# Editing a minibinder against an Arachis dirigent protein

The target is a dirigent protein from Arachis, and the sequence used here may represent one domain of it.

Target sequence: MTPQKTLTLFFFLLLSFYTFTSSATIEAEPAFGNPIDQKLLGQDKEPTLSHFKFYWQDIVGGPNATSIPIVQPIPKFNTSSSFGLVRVIDNVLTIGPNLTSKVIGRAQGFYVSVSETELDLLMVESFVFYEGRYNGSTIDIVGRNVALNKVREIPVVGGSGVFRFAKGYAELRTLKFDAVSGDTLVQYDVFVSHR

Starting binder, 80 residues: MREEVLELMEELLELLKEAGGQTAAQAASLLEQLKQKYKDDEDYDDQYDEYLKDVLKQFIQAFKNGNPNAAAMNIQFFFQ

Predicted complex (target, then binder):
Amino acid sequence: MTPQKTLTLFFFLLLSFYTFTSSATIEAEPAFGNPIDQKLLGQDKEPTLSHFKFYWQDIVGGPNATSIPIVQPIPKFNTSSSFGLVRVIDNVLTIGPNLTSKVIGRAQGFYVSVSETELDLLMVESFVFYEGRYNGSTIDIVGRNVALNKVREIPVVGGSGVFRFAKGYAELRTLKFDAVSGDTLVQYDVFVSHR
Amino acid sequence: MREEVLELMEELLELLKEAGGQTAAQAASLLEQLKQKYKDDEDYDDQYDEYLKDVLKQFIQAFKNGNPNAAAMNIQFFFQ
């Protein structure tokens, strides 16, 4: 093969490789998913780090309970870990620790006793806010609440509205527990990175 | 304030041991775990200590009011 024919063949091999890779990357089909420009959803903006402090009111006793058991503990764990207990919640979030403080949203979801041997709750909550520019937006958390710990940390798994693509975590501190009713006051400190 | 919290824990443990039965024994086990975590915690926190003191006093009062099984069940509920 002459030098000129070798160069020509090499050029066609490069062109064939290029057209193959270009054809694979530019052969548009009407696809379910397509890349988009990050500017379209504000992803070119610097994230804002926000801190939300509110009081979570878990009312388990009386006619106004907002935390309702929907699955009882498996019987042999009823007097121990309460494994298998599921409570659905529609708890108010207040700006101050008193239940009479201004309501700024609700925590809606459930929590589950998930350990046979330890007192562990899996918390699954959506925080819906009623205030200002956050009205109608949600922060969603899923994570473990180990009641024996002074401070519990639960990751933010996402959100909606102004919290689209949110990342972060929540710190939980129990401030009050009523031994008769079981009603519980928890301070939430939620740290959210969002655009 | 930490010494007062520890004294309340010991008083409640004695009440639970005195009451007897499976519910009280399991509540005592959970309270022993909490006591150990509390003793191991090097970060003093007045708010947490006030919270624990309040809860422990409530449980002790429930036992003195003569319903030890309900009090023991409430202790287990507290740890959830």
């Amino acid at each position: 093969m002459t030098p000129q024919k070798t160069l020509t063949l090499f050029f066609f091999l490069l062109l064939s490789f290029y057209t193959f890779t270009s054809s694979a990357t530019i052969e548009a089909e009407p696809a379910f998913g397509n890349p988009i420009d990050q500017k379209l959803l504000g992803q070119d903006k610097e994230p804002t780090l926000s801190h939300f402090k509110f009081y979570w009111q878990d009312i388990v006793g009386g006619p106004n309970a907002t935390s309702i058991p929907i699955v009882q503990p498996i019987p042999k764990f009823n007097t121990s870990s309460s494994f298998g207990l599921v409570r659905v919640i529609d708890n108010v979030l207040t700006i101050g620790p008193n239940l009479t403080s201004k309501v700024i949203g609700r925590a809606q979801g459930f929590y589950v006793s998930v350990s046979e041997t330890e007192l562990d709750l899996l918390m699954v909550e959506s925080f819906v806010f009623y205030e200002g520019r956050y009205n109608g937006s949600t922060i969603d958390i899923v994570g473990r609440n180990v009641a024996l710990n002074k401070v519990r940390e639960i990751p933010v798994v996402g959100g909606s509205g102004v919290f689209r693509f949110a990342k972060g975590y929540a710190e939980l501190r129990t401030l009050k527990f009523d031994a008769v009713s079981g009603d519980t006051l928890v301070q939430y400190d939620v740290f959210v990175s969002h655009r | 304030m930490r010494e007062e919290v520890l004294e309340l824990m010991e008083e409640l443990l004695e009440l639970l041991k005195e009451a007897g039965g499976q519910t009280a024994a399991q509540a005592a086990s959970l309270l022993e775990q909490l006591k150990q975590k509390y003793k191991d915690d090097e970060d003093y926190d007045d708010q947490y200590d006030e919270y624990l003191k309040d809860v422990l006093k409530q449980f002790i009062q429930a036992f003195k009011n003569g319903n030890p099984n309900a009090a023991a069940m409430n202790i287990q509920f507290f740890f959830q």

The site spans strands and loops. A target strand running from Thr174 through Phe177 leads into a loop at Ala179, and faces binder helices 3 and 4. Other target loops offer the hydrophobic Leu119 and Leu148, the charged Lys150, and the small polar Thr79, Ser80 and Ser82.

All structures and outcomes here are computational estimates, and none has been measured. Each mutant is compared with the parent, meaning the best design so far.

## Helix 4 and its neighbours

How does Gln76Phe, in binder helix 4, compare with the parent?

Result: Gln76Phe ranks lower and is dropped. Glutamine hydrogen-bonds to the backbone of target Thr79, whereas phenylalanine only rests against Asn78, Thr79 and Ser80. Binder Gln26 also loses its bond to Thr79, and binder Phe77 loses contact with target Val60 and Phe177. The new packing apparently cannot repay these losses.

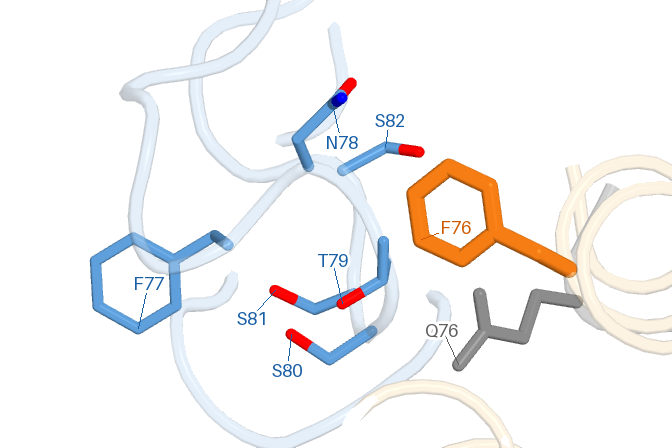
Gln76Phe near target Asn78, Thr79 and Ser80, with the old side chain gray, the new one orange and target residues blue. Throughout, dashed lines are the polar contacts of just the one model drawn; the text counts only contacts that most of the models share.

What happens when Phe78Tyr adds a hydroxyl to a helix 4 ring?

Result: Phe78Tyr ranks about level, so the parent stays. Either ring lies against target Phe177, and the hydroxyl finds no steady hydrogen-bond partner on the target. Binder Gln80 loses its bond to target Ser82, at little apparent cost.

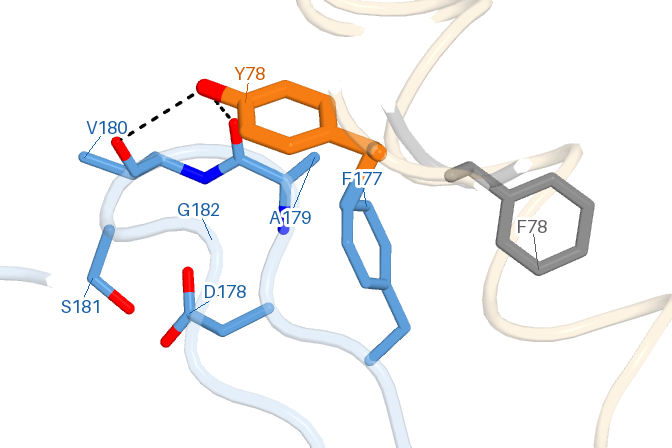
Phe78Tyr beside the target stretch from Phe177 to Gly182.

What follows from pairing Leu30Met in helix 2 with Phe78Leu?

Result: The pair leaves the ranking essentially unchanged and is not kept. Binder residue 30 trades target Leu119 for Ser80, while Leu78 still meets target Phe177. Contacts elsewhere are both gained and lost. Position 78 may not need a ring, although the edits could be offsetting each other.

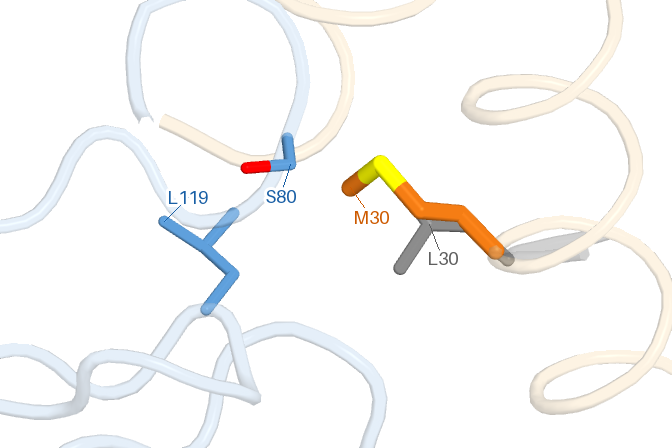
Leu30Met with target Ser80 and Leu119.

## Helices 2 and 3 and the loop between them

How do Asp41Tyr in the loop and Phe59Leu in helix 3 fare together?

Result: This mutant underperforms in silico and is discarded. The salt bridge from Asp41 to target Lys150 gives way to packing and a hydrogen bond to the lysine's backbone, while binder Asp43 loses its own bond to Lys150. The smaller Leu59 keeps target Ala179 but no longer reaches Phe177. Either edit could explain the decline.

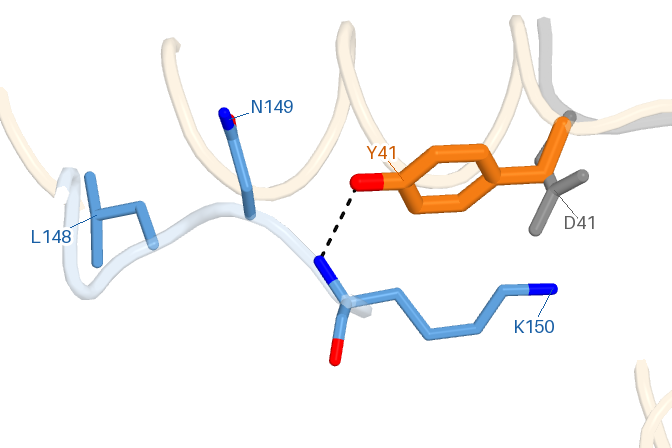
Asp41Tyr beside target Leu148, Asn149 and Lys150.

What is the effect of Gln22Phe in helix 2 with Asp54Asn in helix 3?

Result: The edits bring a predicted loss, and the parent stands. Before and after, binder residue 22 only grazes target Thr79, as residue 54 does Phe177, so their own contacts explain little. The cost may be indirect, since hydrogen bonds from binder Gln26 to target Thr79 and from binder Gln80 to target Ser82 disappear.

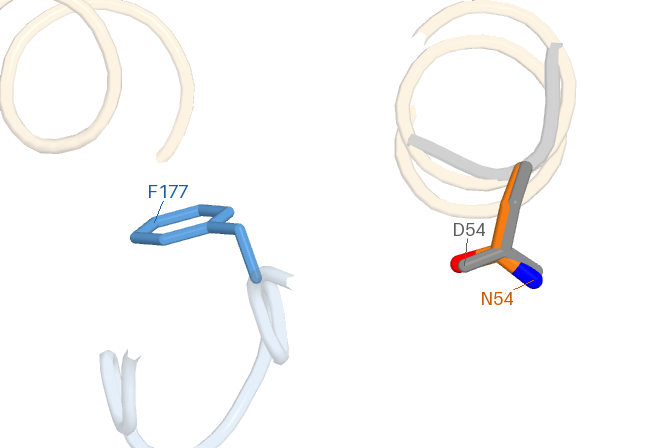
Asp54Asn near target Phe177.

Where does Gln26Met, in helix 2, rank?

Result: Gln26Met ranks higher and becomes the parent. A hydrogen bond to target Thr79 is exchanged for packing against Thr79 and Ser80. Surface hydrogen bonds compete with water, so a flexible nonpolar chain fitted against this loop may be worth more.

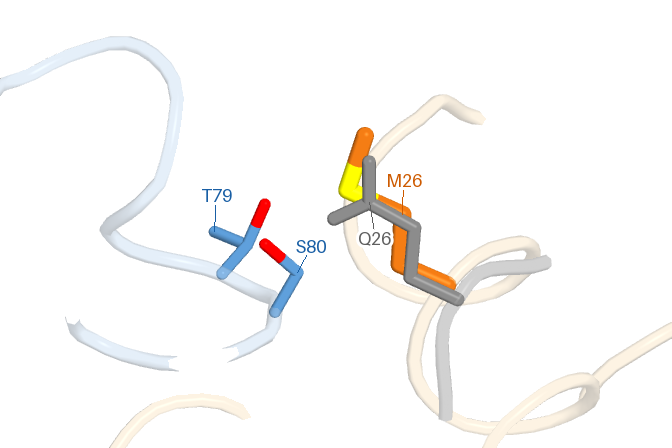
Gln26Met with target Thr79 and Ser80.

What if Met26Lys puts a charge at the same position?

Result: Met26Lys is a predicted loss, so methionine stays. Lysine gives up the packing against target Thr79 and Ser80 and makes no lasting contact in return. It too is long and flexible, but its charged tip probably prefers solvent.

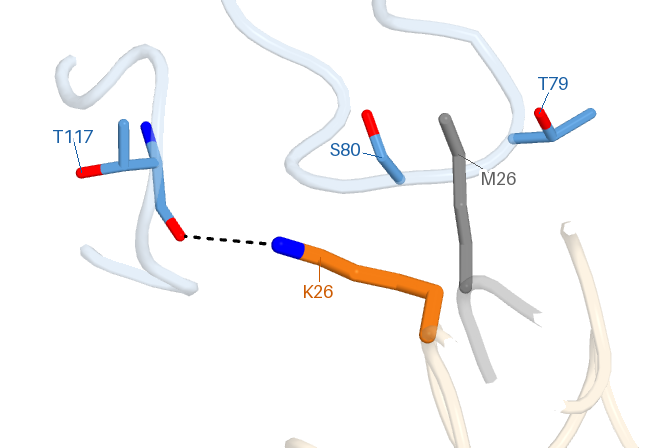
Met26Lys with target Thr79, Ser80 and Thr117.

## Around target Phe177 and Ala179

How does the binder respond to Thr23Leu in helix 2 plus Phe77Tyr in helix 4?

Result: The mutant ranks far lower and is dropped. In the parent, Thr23 skims target Thr79, and binder Phe77 nestles against target Phe177 and Gly182. The mutant cannot be placed reliably, so its contacts are unknown. Burying a hydroxyl there could be costly, but the edit at 23 may also be responsible.

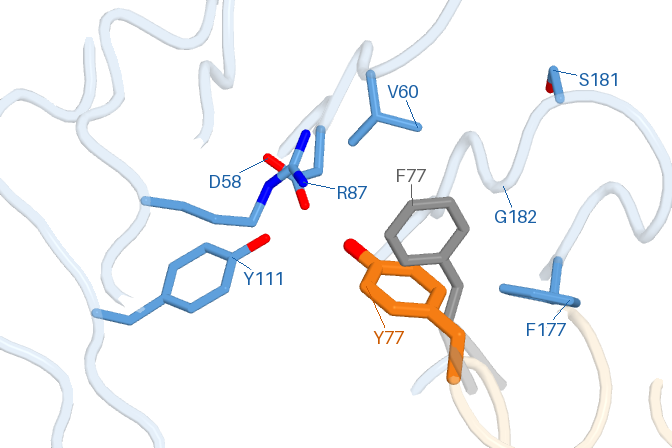
Phe77Tyr laid onto the parent's pose, near target Val60, Phe177 and Gly182.

What comes of Thr23Val together with Asn74Arg in helix 4?

Result: A large predicted loss follows, and neither edit is kept. The parent's Asn74 touches target Ala179 and hydrogen-bonds to its backbone, while the mutant has no dependable bound arrangement. Arginine may be too long for that bond. However, this mutant and the previous one both replace Thr23, which could matter despite its marginal contact.

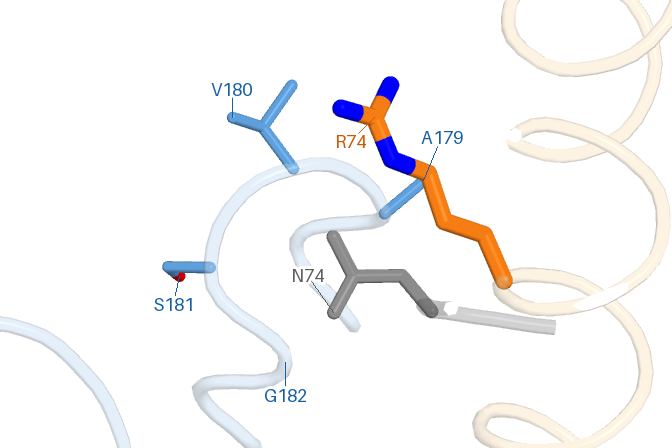
Asn74Arg beside target Ala179, Val180, Ser181 and Gly182.

How do Gln58Arg and Phe59Leu, adjacent in helix 3, perform?

Result: They underperform by a wide margin in silico, leaving the parent in place. Gln58 hydrogen-bonds to the backbone of target Phe177 and Ala179, and Phe59 lies against those same residues. Arg58 and Leu59 merely brush Ala179. Losing both the bonds and the packing plausibly explains the drop, though each edit's share is unknown.

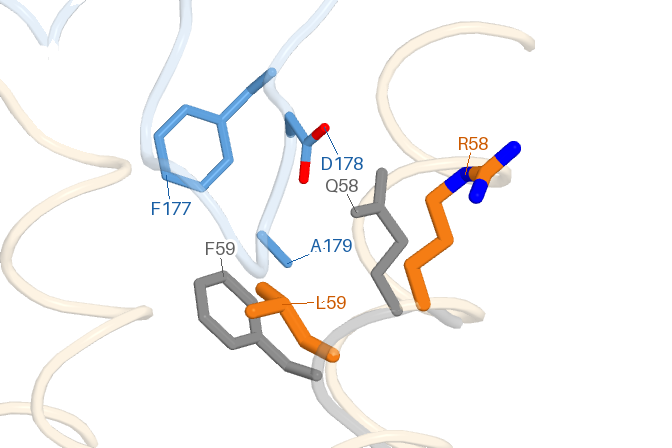
Gln58Arg and Phe59Leu with target Phe177, Asp178 and Ala179.

What do Ala62Met in helix 3 and Ala72Ile in helix 4 do together?

Result: They give a large predicted gain, and both pass into the new parent. Neither alanine has a steady target contact. Met62 now reaches target Ala179 and Val180, extending the hydrophobic surface covered, while Ile72 stays out of contact. Methionine is the more visible explanation, but isoleucine could help within the binder, and neither is tested alone.

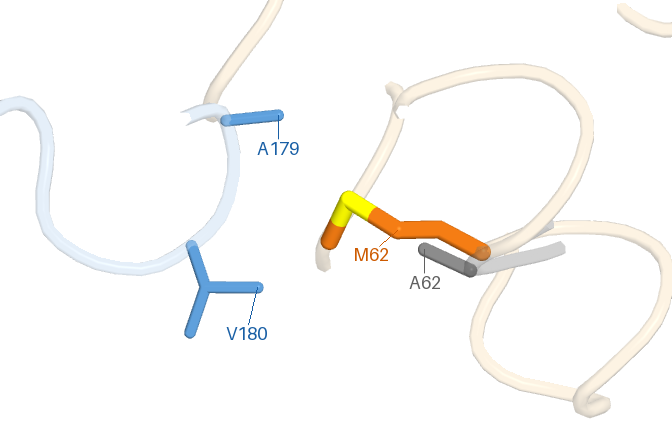
Ala62Met with target Ala179 and Val180.

## The flanking contacts and the helical scaffold

Does Leu34Phe, in helix 2, change the ranking?

Result: Leu34Phe roughly ties with the parent and is not adopted. Both side chains meet target Leu148. Binder Tyr48, Tyr51 and Phe77 gain contacts while Met26, Leu30 and Lys37 lose some, suggesting that the ring redistributes the fit without improving it.

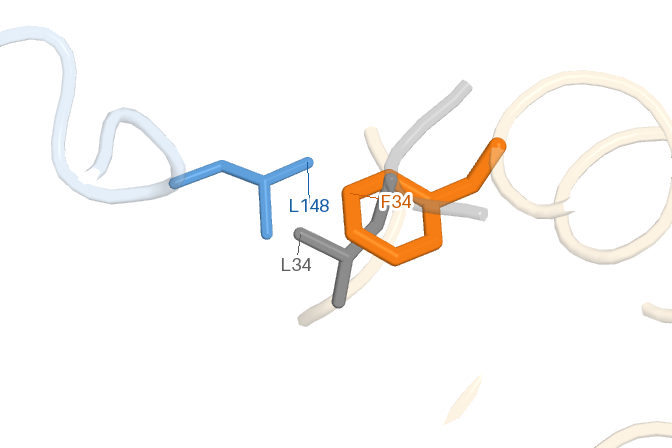
Leu34Phe beside target Leu148.

What happens when Leu16Ala shortens a side chain in helix 1?

Result: Leu16Ala ranks far lower, so leucine is retained. Leu16 has no steady contact with the target, yet the mutant's placement becomes uncertain. Interface contacts do not explain this; the leucine may support the binder's own fold.

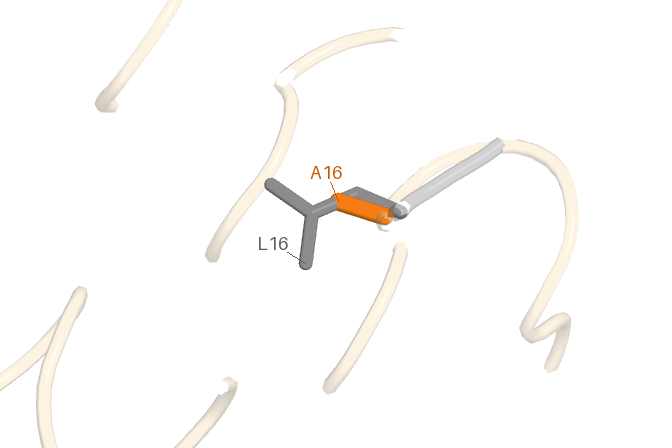
Leu16Ala laid onto the parent's pose, with no target residue close enough to draw.

How does Asp41Lys in the loop fare alongside Tyr51Trp in helix 3?

Result: The combination is a large predicted loss and is set aside. In the parent, Asp41 pairs with target Lys150, and Tyr51 lies along target Thr174, Leu175 and Lys176. No trustworthy pose emerges for the mutant. Lys41 might repel Lys150, or tryptophan might crowd the strand, and these causes cannot be separated.

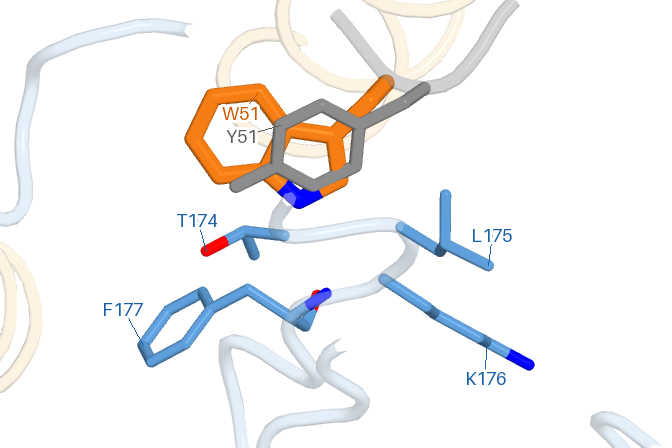
Tyr51Trp beside the target strand from Thr174 to Phe177.

What does Gln76Phe do in a parent that now carries Met26, Met62 and Ile72?

Result: Gln76Phe again underperforms in silico and is dropped. As before, a hydrogen bond to the backbone of target Thr79 is replaced by packing. The same outcome in two backgrounds strengthens the inference that this bond is useful.

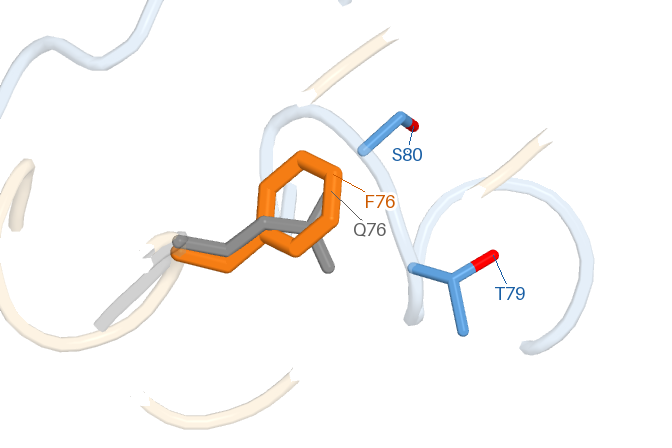
Gln76Phe with target Thr79 and Ser80.

## What this target wants from a binder

The best design carries Gln26Met, Ala62Met and Ala72Ile. It ranks far higher than the start, and its interface is predicted with confidence.

Final sequence: MREEVLELMEELLELLKEAGGQTAAMAASLLEQLKQKYKDDEDYDDQYDEYLKDVLKQFIQMFKNGNPNAAIMNIQFFFQ

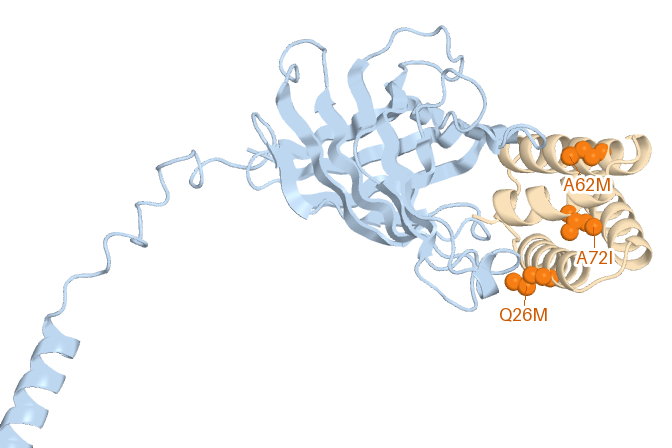
The whole final complex, with the target pale blue, the binder pale orange and the side chains from Gln26Met, Ala62Met and Ala72Ile as orange spheres.

The predictions favor hydrophobic cover over target Phe177, Ala179 and Val180, supplied by binder Val55, Phe59, Met62, Phe77 and Phe78, with Met62 supported only in company with Ile72. Binder Tyr51 lines the adjoining strand, and Leu30, Leu34 and Phe79 cover target Leu119 and Leu148. Binder positions 34 and 78 appear to tolerate other bulky side chains.

Around this patch, the favored design keeps the amides of binder Gln58, Asn74 and Gln76 bonded to the target backbone, and acidic Asp41 opposite target Lys150. The target's Thr79 loop calls for position-specific choices: methionine outranks glutamine and lysine at binder position 26, but glutamine outranks phenylalanine at 76.

Single edits argue against Lys26, Phe76 and trimming Leu16 to alanine. Paired edits warn, less specifically, against arginine at 58 or 74, leucine at 59, tyrosine at 77, tryptophan at 51, replacing Thr23 or Asp41, and combining Gln22Phe with Asp54Asn.